# Designing an antibody against immunity protein 51

The target is immunity protein 51 of a polymorphic toxin system from Actinomycetes, or possibly one domain of it.

Target sequence: MSSSSPYLLVEEPTFVARFLLDPADSEESVANVDAFVDLPDASCWVLTIFTVDEVRRLLGVWRETGEVANGSYFYGVDAVIVPAPGIAVMTAAIRELVRSGDITSAGIRSEGSF

The site combines a largely helical stretch from V98 to S105 with L39 and the loop residues P13, T14, P40 and D41. The binder is an antibody Fv.

Starting design: VH: EVQLVESGGGLVQPGKSLKLSCEASGFTFSSYAMHWVRQAPGRGLESVAYISGSGRDIKYADAVKGRFTVSRDNAKNLLFLQMNILKSEDTAMYYCARGYLELDYWGQGTMVTVSS VL: DIQMTQSPSSLPASLGDRVTINCQASQDLSKYLNWYQQKPGKAPKLLIYYADRLEDGVPSRFSGSGSGRDSSFTISSLESEDIGSYYCQQATTLPVTFGPGTKLEIK

A model of the two together, with the target as the first chain:
């Protein structure tokens, strides 16, 4: 893991996941994070990973603010929803998406530069 | 116990069609990408087709593009290879194998012979 | 397409020998390279992934090394059940491609 990287890196045999973790978040409790999955062919796939509770929280906030049609729906082209917080849970979800090959359907392809 | 069983091979004339099947058991089929890989007699291994777990991402070797179609039925744990416009060069043992880039389990294969 | 080569194409060896099979790729693979064993009349079996990781249940006499364009596969002490063909496979780009194979024979 590079100490100069703005990302938390998780290296696996078939991918590298880069999580854009805010300084205020912990690896154990993060519930809403951008992830960049680098595949062996040098392609990069962008995901936004949410917990179920974070999605519920956001819909509730939007109901109060009026945003997103008063929180009447949650939509994200690259959204992946996991049952619990933390980088370990999110990495396990990414590992399954890579194993199935469905990472290339769930994510948005990116240039890979950060 | 993981099992992959290919079927549908046989002797067929050039220009004709054949459909291969692979039945999976002992694992969550939809959670794995799948491949068809072939081996001509006395030759090495050659990828034929790839299909993701959901079936949404598909890749073919150049030699079979436009002639072969891979598909899967996740409710029935079946992988298929529809082979059209068969050529003598398609004569091979056809294996199904599971995995994204690491093919960690292979069936025993089904033989396809294309001969006039 | 990524082209793969292997050397030697055929390898006669004696029981107990240390044998090494080499694999070259037409482009940098990093460590994304796998090794398979195919015994006569059988389907291929994954032995090594990510250049140097043993698949579960594979004997420790098998090992892999290397990165980039050059990788190698080693059997530390050849046993009679090791007869067969060995294939490297690039694990970067779909569809995957295999090396041409190395036939290992016990003399």
């Amino acid at each position: 893991m590079s100490s100069s990287s703005p990302y938390l890196l998780v290296e696996e045999p078939t991918f590298v996941a880069r999580f854009l973790l805010d300084p205020a978040d912990s690896e154990e409790s993060v519930a809403n994070v951008d992830a960049f999955v680098d595949l062996p062919d040098a392609s990069c796939w962008v995901l936004t990973i949410f917990t179920v509770d974070e999605v519920r929280r956001l819909l509730g906030v939007w109901r109060e603010t009026g945003e997103v049609a008063n929180g009447s729906y949650f939509y994200g082209v690259d959204a992946v929803i996991v049952p619990a917080p933390g980088i370990a849970v999110m990495t396990a979800a990414i590992r399954e998406l890579v194993r199935s090959g469905d990472i290339t359907s769930a994510g948005i392809r990116s240039e890979g530069s950060f | 116990e993981v099992q992959l069983v290919e079927s549908g091979g046989g002797l067929v004339q050039p220009g004709k069609s054949l459909k291969l099947s692979c039945e999976a058991s002992g694992f969550t089929f939809s959670s794995y990408a799948m491949h068809w890989v072939r081996q001509a007699p006395g030759r090495g291994l050659e990828s034929v087709a790839y299909i993701s777990g959901s079936g949404r991402d598909i890749k073919y070797a150049d030699a079979v593009k436009g002639r072969f179609t891979v598909s899967r039925d996740n409710a029935k744990n079946l992988l298929f290879l529809q082979m059209n416009i068969l050529k003598s060069e398609d004569t091979a043992m056809y294996y199904c194998a599971r995995g994204y880039l690491e093919l960690d389990y292979w069936g025993q294969g089904t033989m396809v012979t294309v001969s006039s | 397409d990524i082209q793969m080569t292997q050397s030697p194409s055929s390898l006669p060896a004696s029981l107990g020998d240390r044998v090494t099979i080499n694999c070259q790729a037409s482009q940098d693979l990093s460590k994304y390279l796998n090794w398979y064993q195919q015994k006569p009349g059988k389907a291929p079996k994954l032995l090594i992934y990510y250049a140097d990781r043993l698949e579960d249940g594979v004997p420790s006499r098998f090992s892999g090394s290397g990165s980039g364009r050059d990788s190698s596969f080693t059997i530390s002490s050849l046993e009679s059940e090791d007869i067969g063909s060995y294939y490297c496979q690039q694990a970067t780009t779909l569809p995957v491609t295999f090396g041409p194979g190395t036939k290992l024979e016990i003399k």

Nothing here comes from an assay: all structures and effects on binding are computed. Numbering is sequential along each chain. Binder residues carry VH or VL, and unprefixed residues belong to the target. Each variant is built on and compared with the running best, initially the starting design.

## 1. VH S52->A + VH Y100->F + VH L101->P + VL Y49->P

Is this variant affinity-enhancing, affinity-reducing or neutral? It is predicted to be strongly affinity-reducing.

In the running best, VH S52 hydrogen-bonds to D102, VH Y100 lies against V98, R99 and G101, VH L101 meets P40, and VL Y49 meets P13. The variant cannot be placed reliably on the target. Alanine removes a bonding hydroxyl and the prolines may distort the backbone, but their effects cannot be separated.

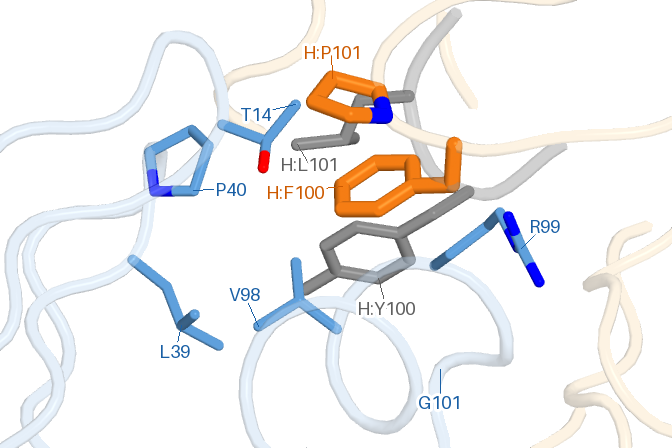
VH Y100->F and VH L101->P near P40, V98 and R99, with old side chains gray, new ones orange and target residues blue. Here and below, any dashes link polar atoms that lie close in one sampled model; only those that persist from model to model count as bonds in the text.

## 2. VH S52->L + VH Y100->F

Would this pair be an upgrade for binding? No, the prediction is a large downgrade.

The binding arrangement becomes uncertain. VH S52 fits against G101 while bonding to D102, and leucine, larger and lacking a hydroxyl, plausibly does neither job. VH Y100->F keeps its aromatic ring and is chemically the milder change.

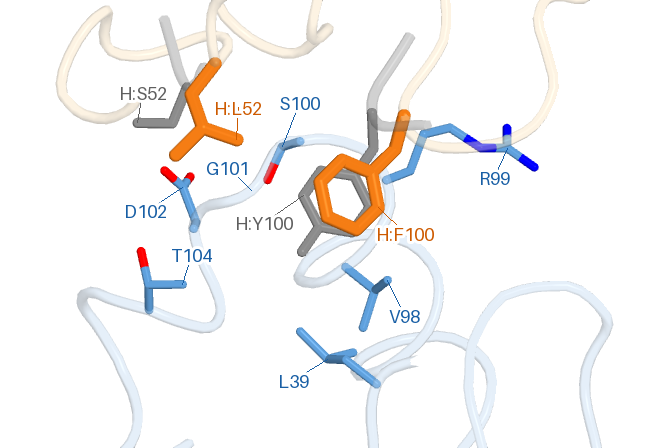
VH S52->L and VH Y100->F beside the target stretch from V98 to D102.

## 3. VH G53->L + VL Y32->P

Is it true that these changes would impair recognition? True, modelled recognition is severely impaired.

VH G53 makes a backbone hydrogen bond with the backbone of S100, an approach that may leave little room for a side chain. VL Y32 rests on P40, and proline takes that aromatic surface away. No dependable complex emerges to show which matters more.

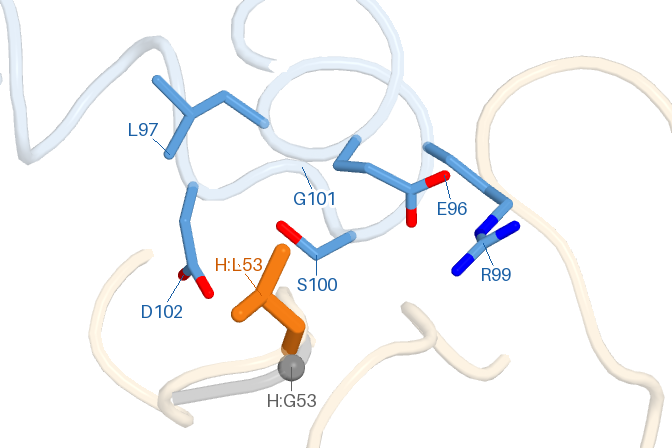
VH G53->L near S100, G101 and D102, with the variant overlaid on the earlier pose.

## 4. VL L29->I + VL T92->F

Does this variant raise affinity, lower it or leave it alone? Predicted affinity falls sharply.

VL L29 has no lasting target contact, whereas VL T92 touches P40 and bonds backbone to backbone with D41. Phenylalanine may be too bulky beside this loop, although the variant's placement is unresolved and an indirect effect of the isoleucine remains possible.

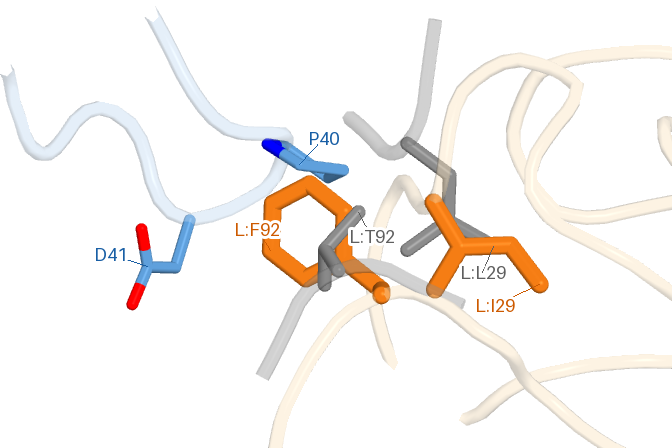
VL T92->F and VL L29->I shown with P40 and D41.

## 5. VH S31->A + VH D57->Q + VL Y32->M + VL Y50->L

Suppose these are swapped in: is that an upgrade? No, it is computed to be a major downgrade.

VH S31 only grazes R99 and S100, but VH D57 hydrogen-bonds to T104, and VL Y32 and VL Y50 cover P40 and P13. The longer, neutral glutamine might miss T104, and methionine offers P40 no flat ring. Without a trustworthy pose, these remain guesses.

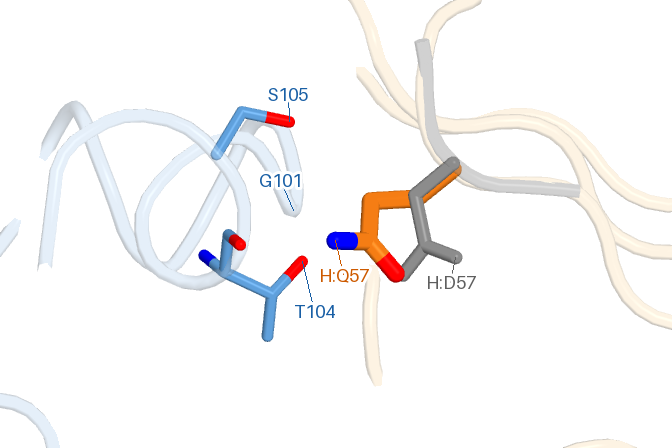
VH D57->Q near G101, T104 and S105, superimposed on the earlier pose.

## 6. VH S54->G + VH L101->T + VL Y32->R + VL Y49->H

This set would impair recognition: true or false? True, predicted recognition is worse.

VH G54 keeps the backbone hydrogen bond to D102 but lacks the one from serine's hydroxyl. VH T101 gives up leucine's packing on P40 and merely brushes T14, while VL H49 loses hold of P13. VL R32 still meets P40 and adds a hydrogen bond to the backbone of P13, apparently too little to compensate.

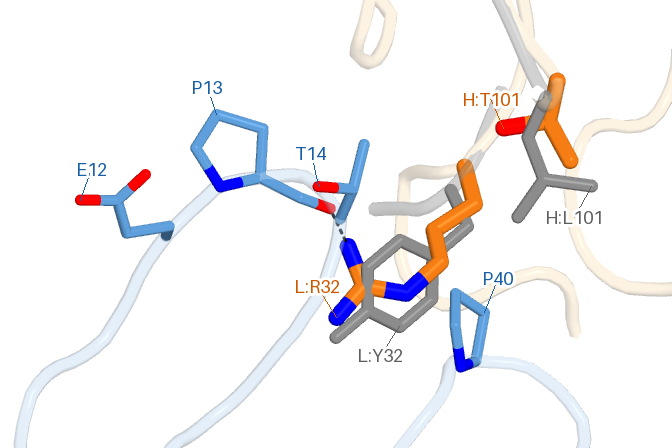
VL Y32->R and VH L101->T among P13, T14 and P40.

## 7. VH G53->T + VH R56->K

Should this pair be classed as enhancing, reducing or neutral? It is expected to reduce affinity greatly.

VH R56 lies against S105, a role that lysine's similarly long, positive side chain could fill. Branched threonine seems more disruptive where VH G53 approaches the backbone of S100, though the new contacts cannot be read with confidence.

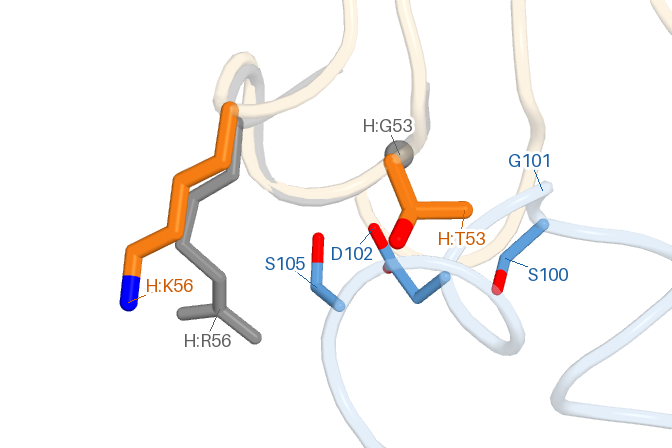
VH G53->T and VH R56->K near S100, D102 and S105, laid onto the earlier pose.

## 8. VH G53->H + VH Y100->W

Would these larger side chains be an upgrade? No, modelled binding suffers a steep downgrade.

No convincing pose is found. Histidine puts a ring where VH G53 bonds to S100, and tryptophan enlarges the ring lying over V98, R99 and G101. Either could crowd this stretch, and the glycine is a recurring suspect.

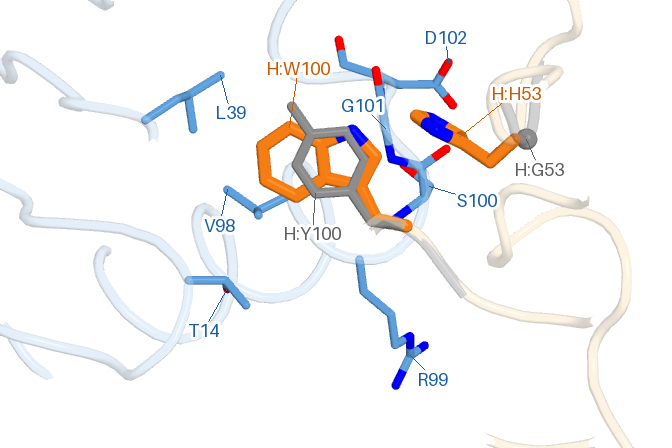
VH Y100->W and VH G53->H beside V98 through D102, overlaid on the earlier pose.

## 9. VH D57->L + VL A91->S

Is it fair to say that recognition would suffer? Yes, it is predicted to suffer badly.

Leucine's side chain cannot replace the hydrogen bond from VH D57 to T104. VL A91 only skims P40, so the lost polar contact is the likelier cause, but the complex is too uncertain to confirm it.

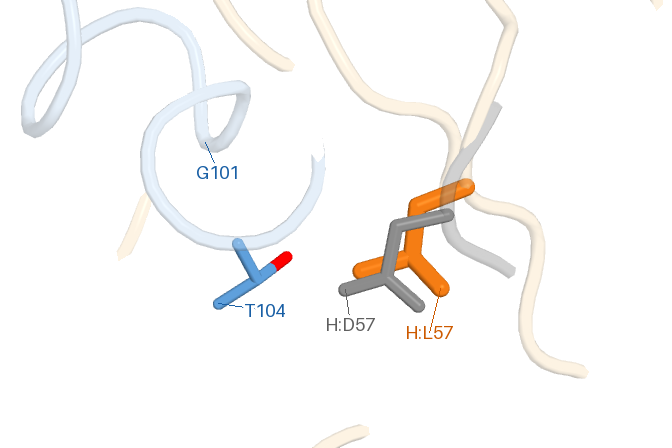
VH D57->L beside G101 and T104.

## 10. VH S31->N + VL T92->V

Is this variant affinity-enhancing, affinity-reducing or neutral? It is predicted to be affinity-enhancing, and both changes enter the running best.

VH N31 stays peripheral, brushing E96 as well as R99 and S100. VL V92, similar in size to threonine, now leans on D41 but loses the P40 contact and the backbone bond to D41. Elsewhere, VH Y32 gains a hydrogen bond to R99. That may help, although this exchange of contacts does not clearly explain the gain.

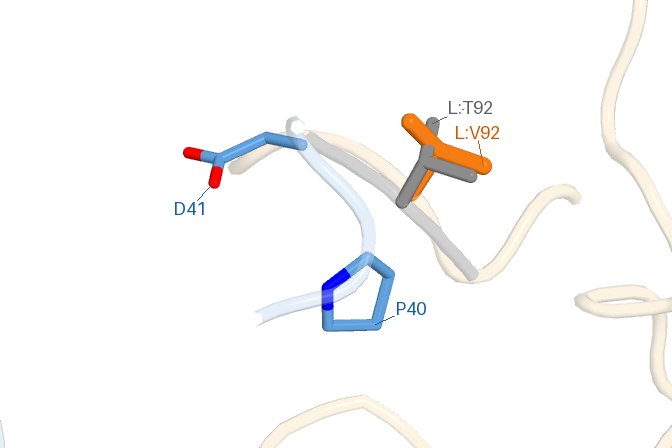
VL T92->V next to P40 and D41.

## 11. VH A33->T + VH G99->E + VL Y32->W + VL Y49->W

Would swapping these in upgrade binding? No, a large downgrade is predicted.

VH A33 bonds through its backbone to S100, VH G99 grazes R99, and the VL tyrosines sit on P40 and P13. Every replacement is larger, so crowding is plausible, but there is no reliable structure in which to locate it.

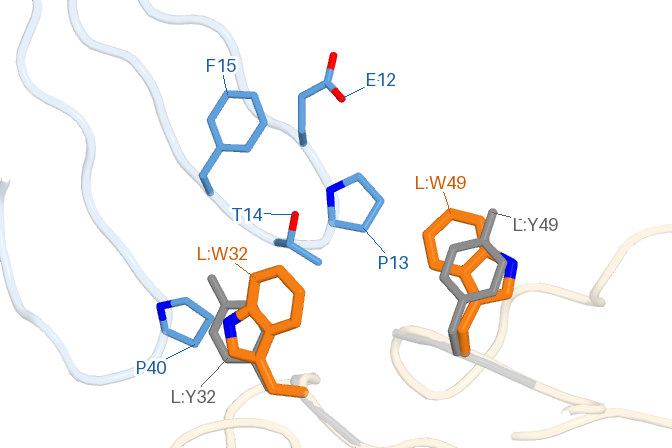
VL Y32->W and VL Y49->W near P13, T14 and P40, superimposed on the earlier pose.

## 12. VH Y32->Q + VH G53->D

These changes would impair recognition: is that so? It is, and the computed loss is large.

VH Y32 both rests on R99 and hydrogen-bonds to it, and glutamine lacks its broad ring. Aspartate in place of VH G53 adds bulk by S100 and negative charge near D102. Both changes could contribute to the lack of a settled pose.

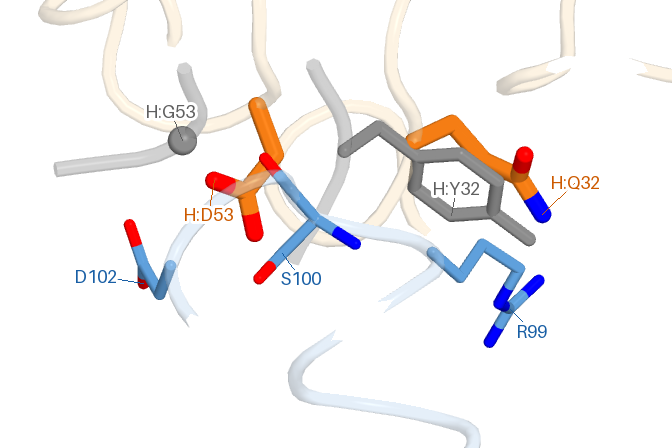
VH G53->D and VH Y32->Q with R99, S100 and D102.

## 13. VH S54->R + VL Y32->M + VL A91->Y + VL V92->H

Does affinity rise, fall or hold steady? In the prediction, it falls a long way.

Arginine might seem a good partner for D102, but it replaces the short hydroxyl through which VH S54 already bonds there. The VL changes remove a ring from P40 and add bulk around P40 and D41. With the placement in doubt, no single change can be blamed.

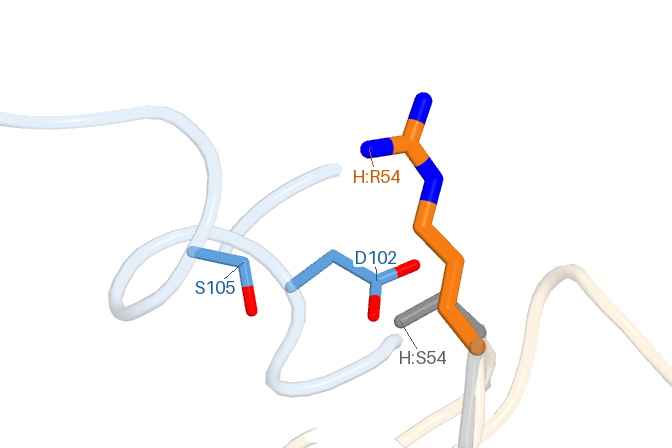
VH S54->R near D102 and S105.

## 14. VH R56->K + VH Y100->F

Suppose this pair goes in: is it an upgrade? Yes, a predicted upgrade, and the variant becomes the running best.

VH K56 keeps the contact with S105. VH F100 retains V98, R99 and G101 and also reaches L39, suggesting that a less polar ring suits this partly hydrophobic patch. The gain comes despite VH Y32 losing its hydrogen bond to R99. Neither change is isolated, but their success together points to VH S52->L and VH G53->T as the likely problems in variants 2 and 7.

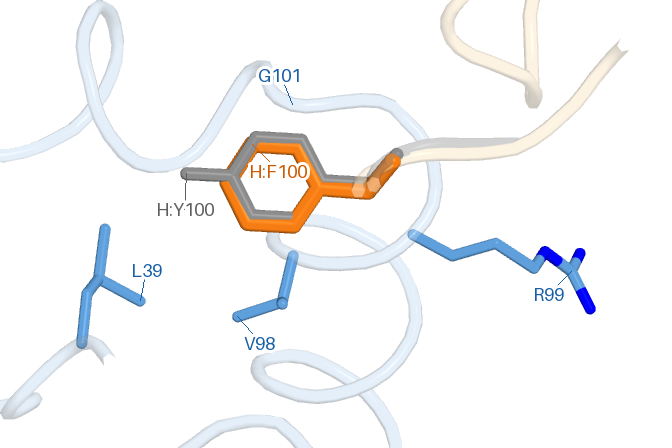
VH Y100->F with L39, V98, R99 and G101.

## 15. VL Y50->I + VL R53->G + VL V92->T + VL L94->P

Is it true that this set would impair recognition? Not true: predicted recognition improves, and all the changes are kept.

VL I50 maintains packing on P13, while VL G53 gives up only a faint touch there. The restored VL T92 adds P40 contact and keeps both the D41 packing and the backbone bond, which valine has regained in the running best. VL P94 makes no steady contact, but its neighbour VL T93 now touches and hydrogen-bonds to D41, perhaps because proline shapes the loop.

These gains may outweigh the loss of backbone bonds from VH N31 to S100 and VH A33 to R99, and of the VH F100 contact with L39.

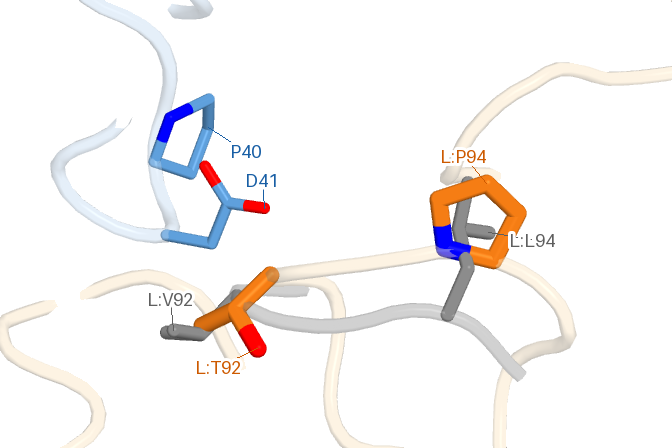
VL V92->T and VL L94->P beside P40 and D41.

## What this target wants

Variant 15 is the overall best, predicted to bind far better than the start. It carries VH S31->N + VH R56->K + VH Y100->F + VL Y50->I + VL R53->G + VL L94->P.

Final design: VH: EVQLVESGGGLVQPGKSLKLSCEASGFTFSNYAMHWVRQAPGRGLESVAYISGSGKDIKYADAVKGRFTVSRDNAKNLLFLQMNILKSEDTAMYYCARGFLELDYWGQGTMVTVSS VL: DIQMTQSPSSLPASLGDRVTINCQASQDLSKYLNWYQQKPGKAPKLLIYIADGLEDGVPSRFSGSGSGRDSSFTISSLESEDIGSYYCQQATTPPVTFGPGTKLEIK

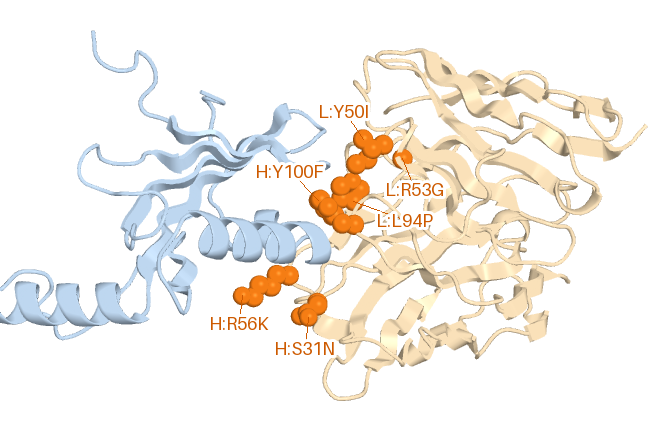
The final complex, with the target pale blue, the binder pale orange and side chains that differ from the start as orange spheres.

Along the helical stretch, the predictions favor small residues and short polar groups. VH A33 and VH G53 bond to the backbone of S100, VH S52 and VH S54 offer hydroxyls to D102, and VH D57 pairs with T104. Around them, the favored arrangement has the VH Y32 ring on R99, the VH F100 ring on V98 and G101, and a long side chain such as VH K56 against S105.

At the target's loops, the predictions favor nonpolar surfaces on the prolines, with VH L101 and VL Y32 on P40 and VL I50 on P13. Compact VL T92 and VL T93 supply packing and hydrogen bonds at D41.

They argue against adding a side chain at VH G53, removing the polar partners of D102 and T104, replacing VL Y32, or putting a ring at VL T92. Every variant combines changes, so these preferences are inferences from recurring patterns.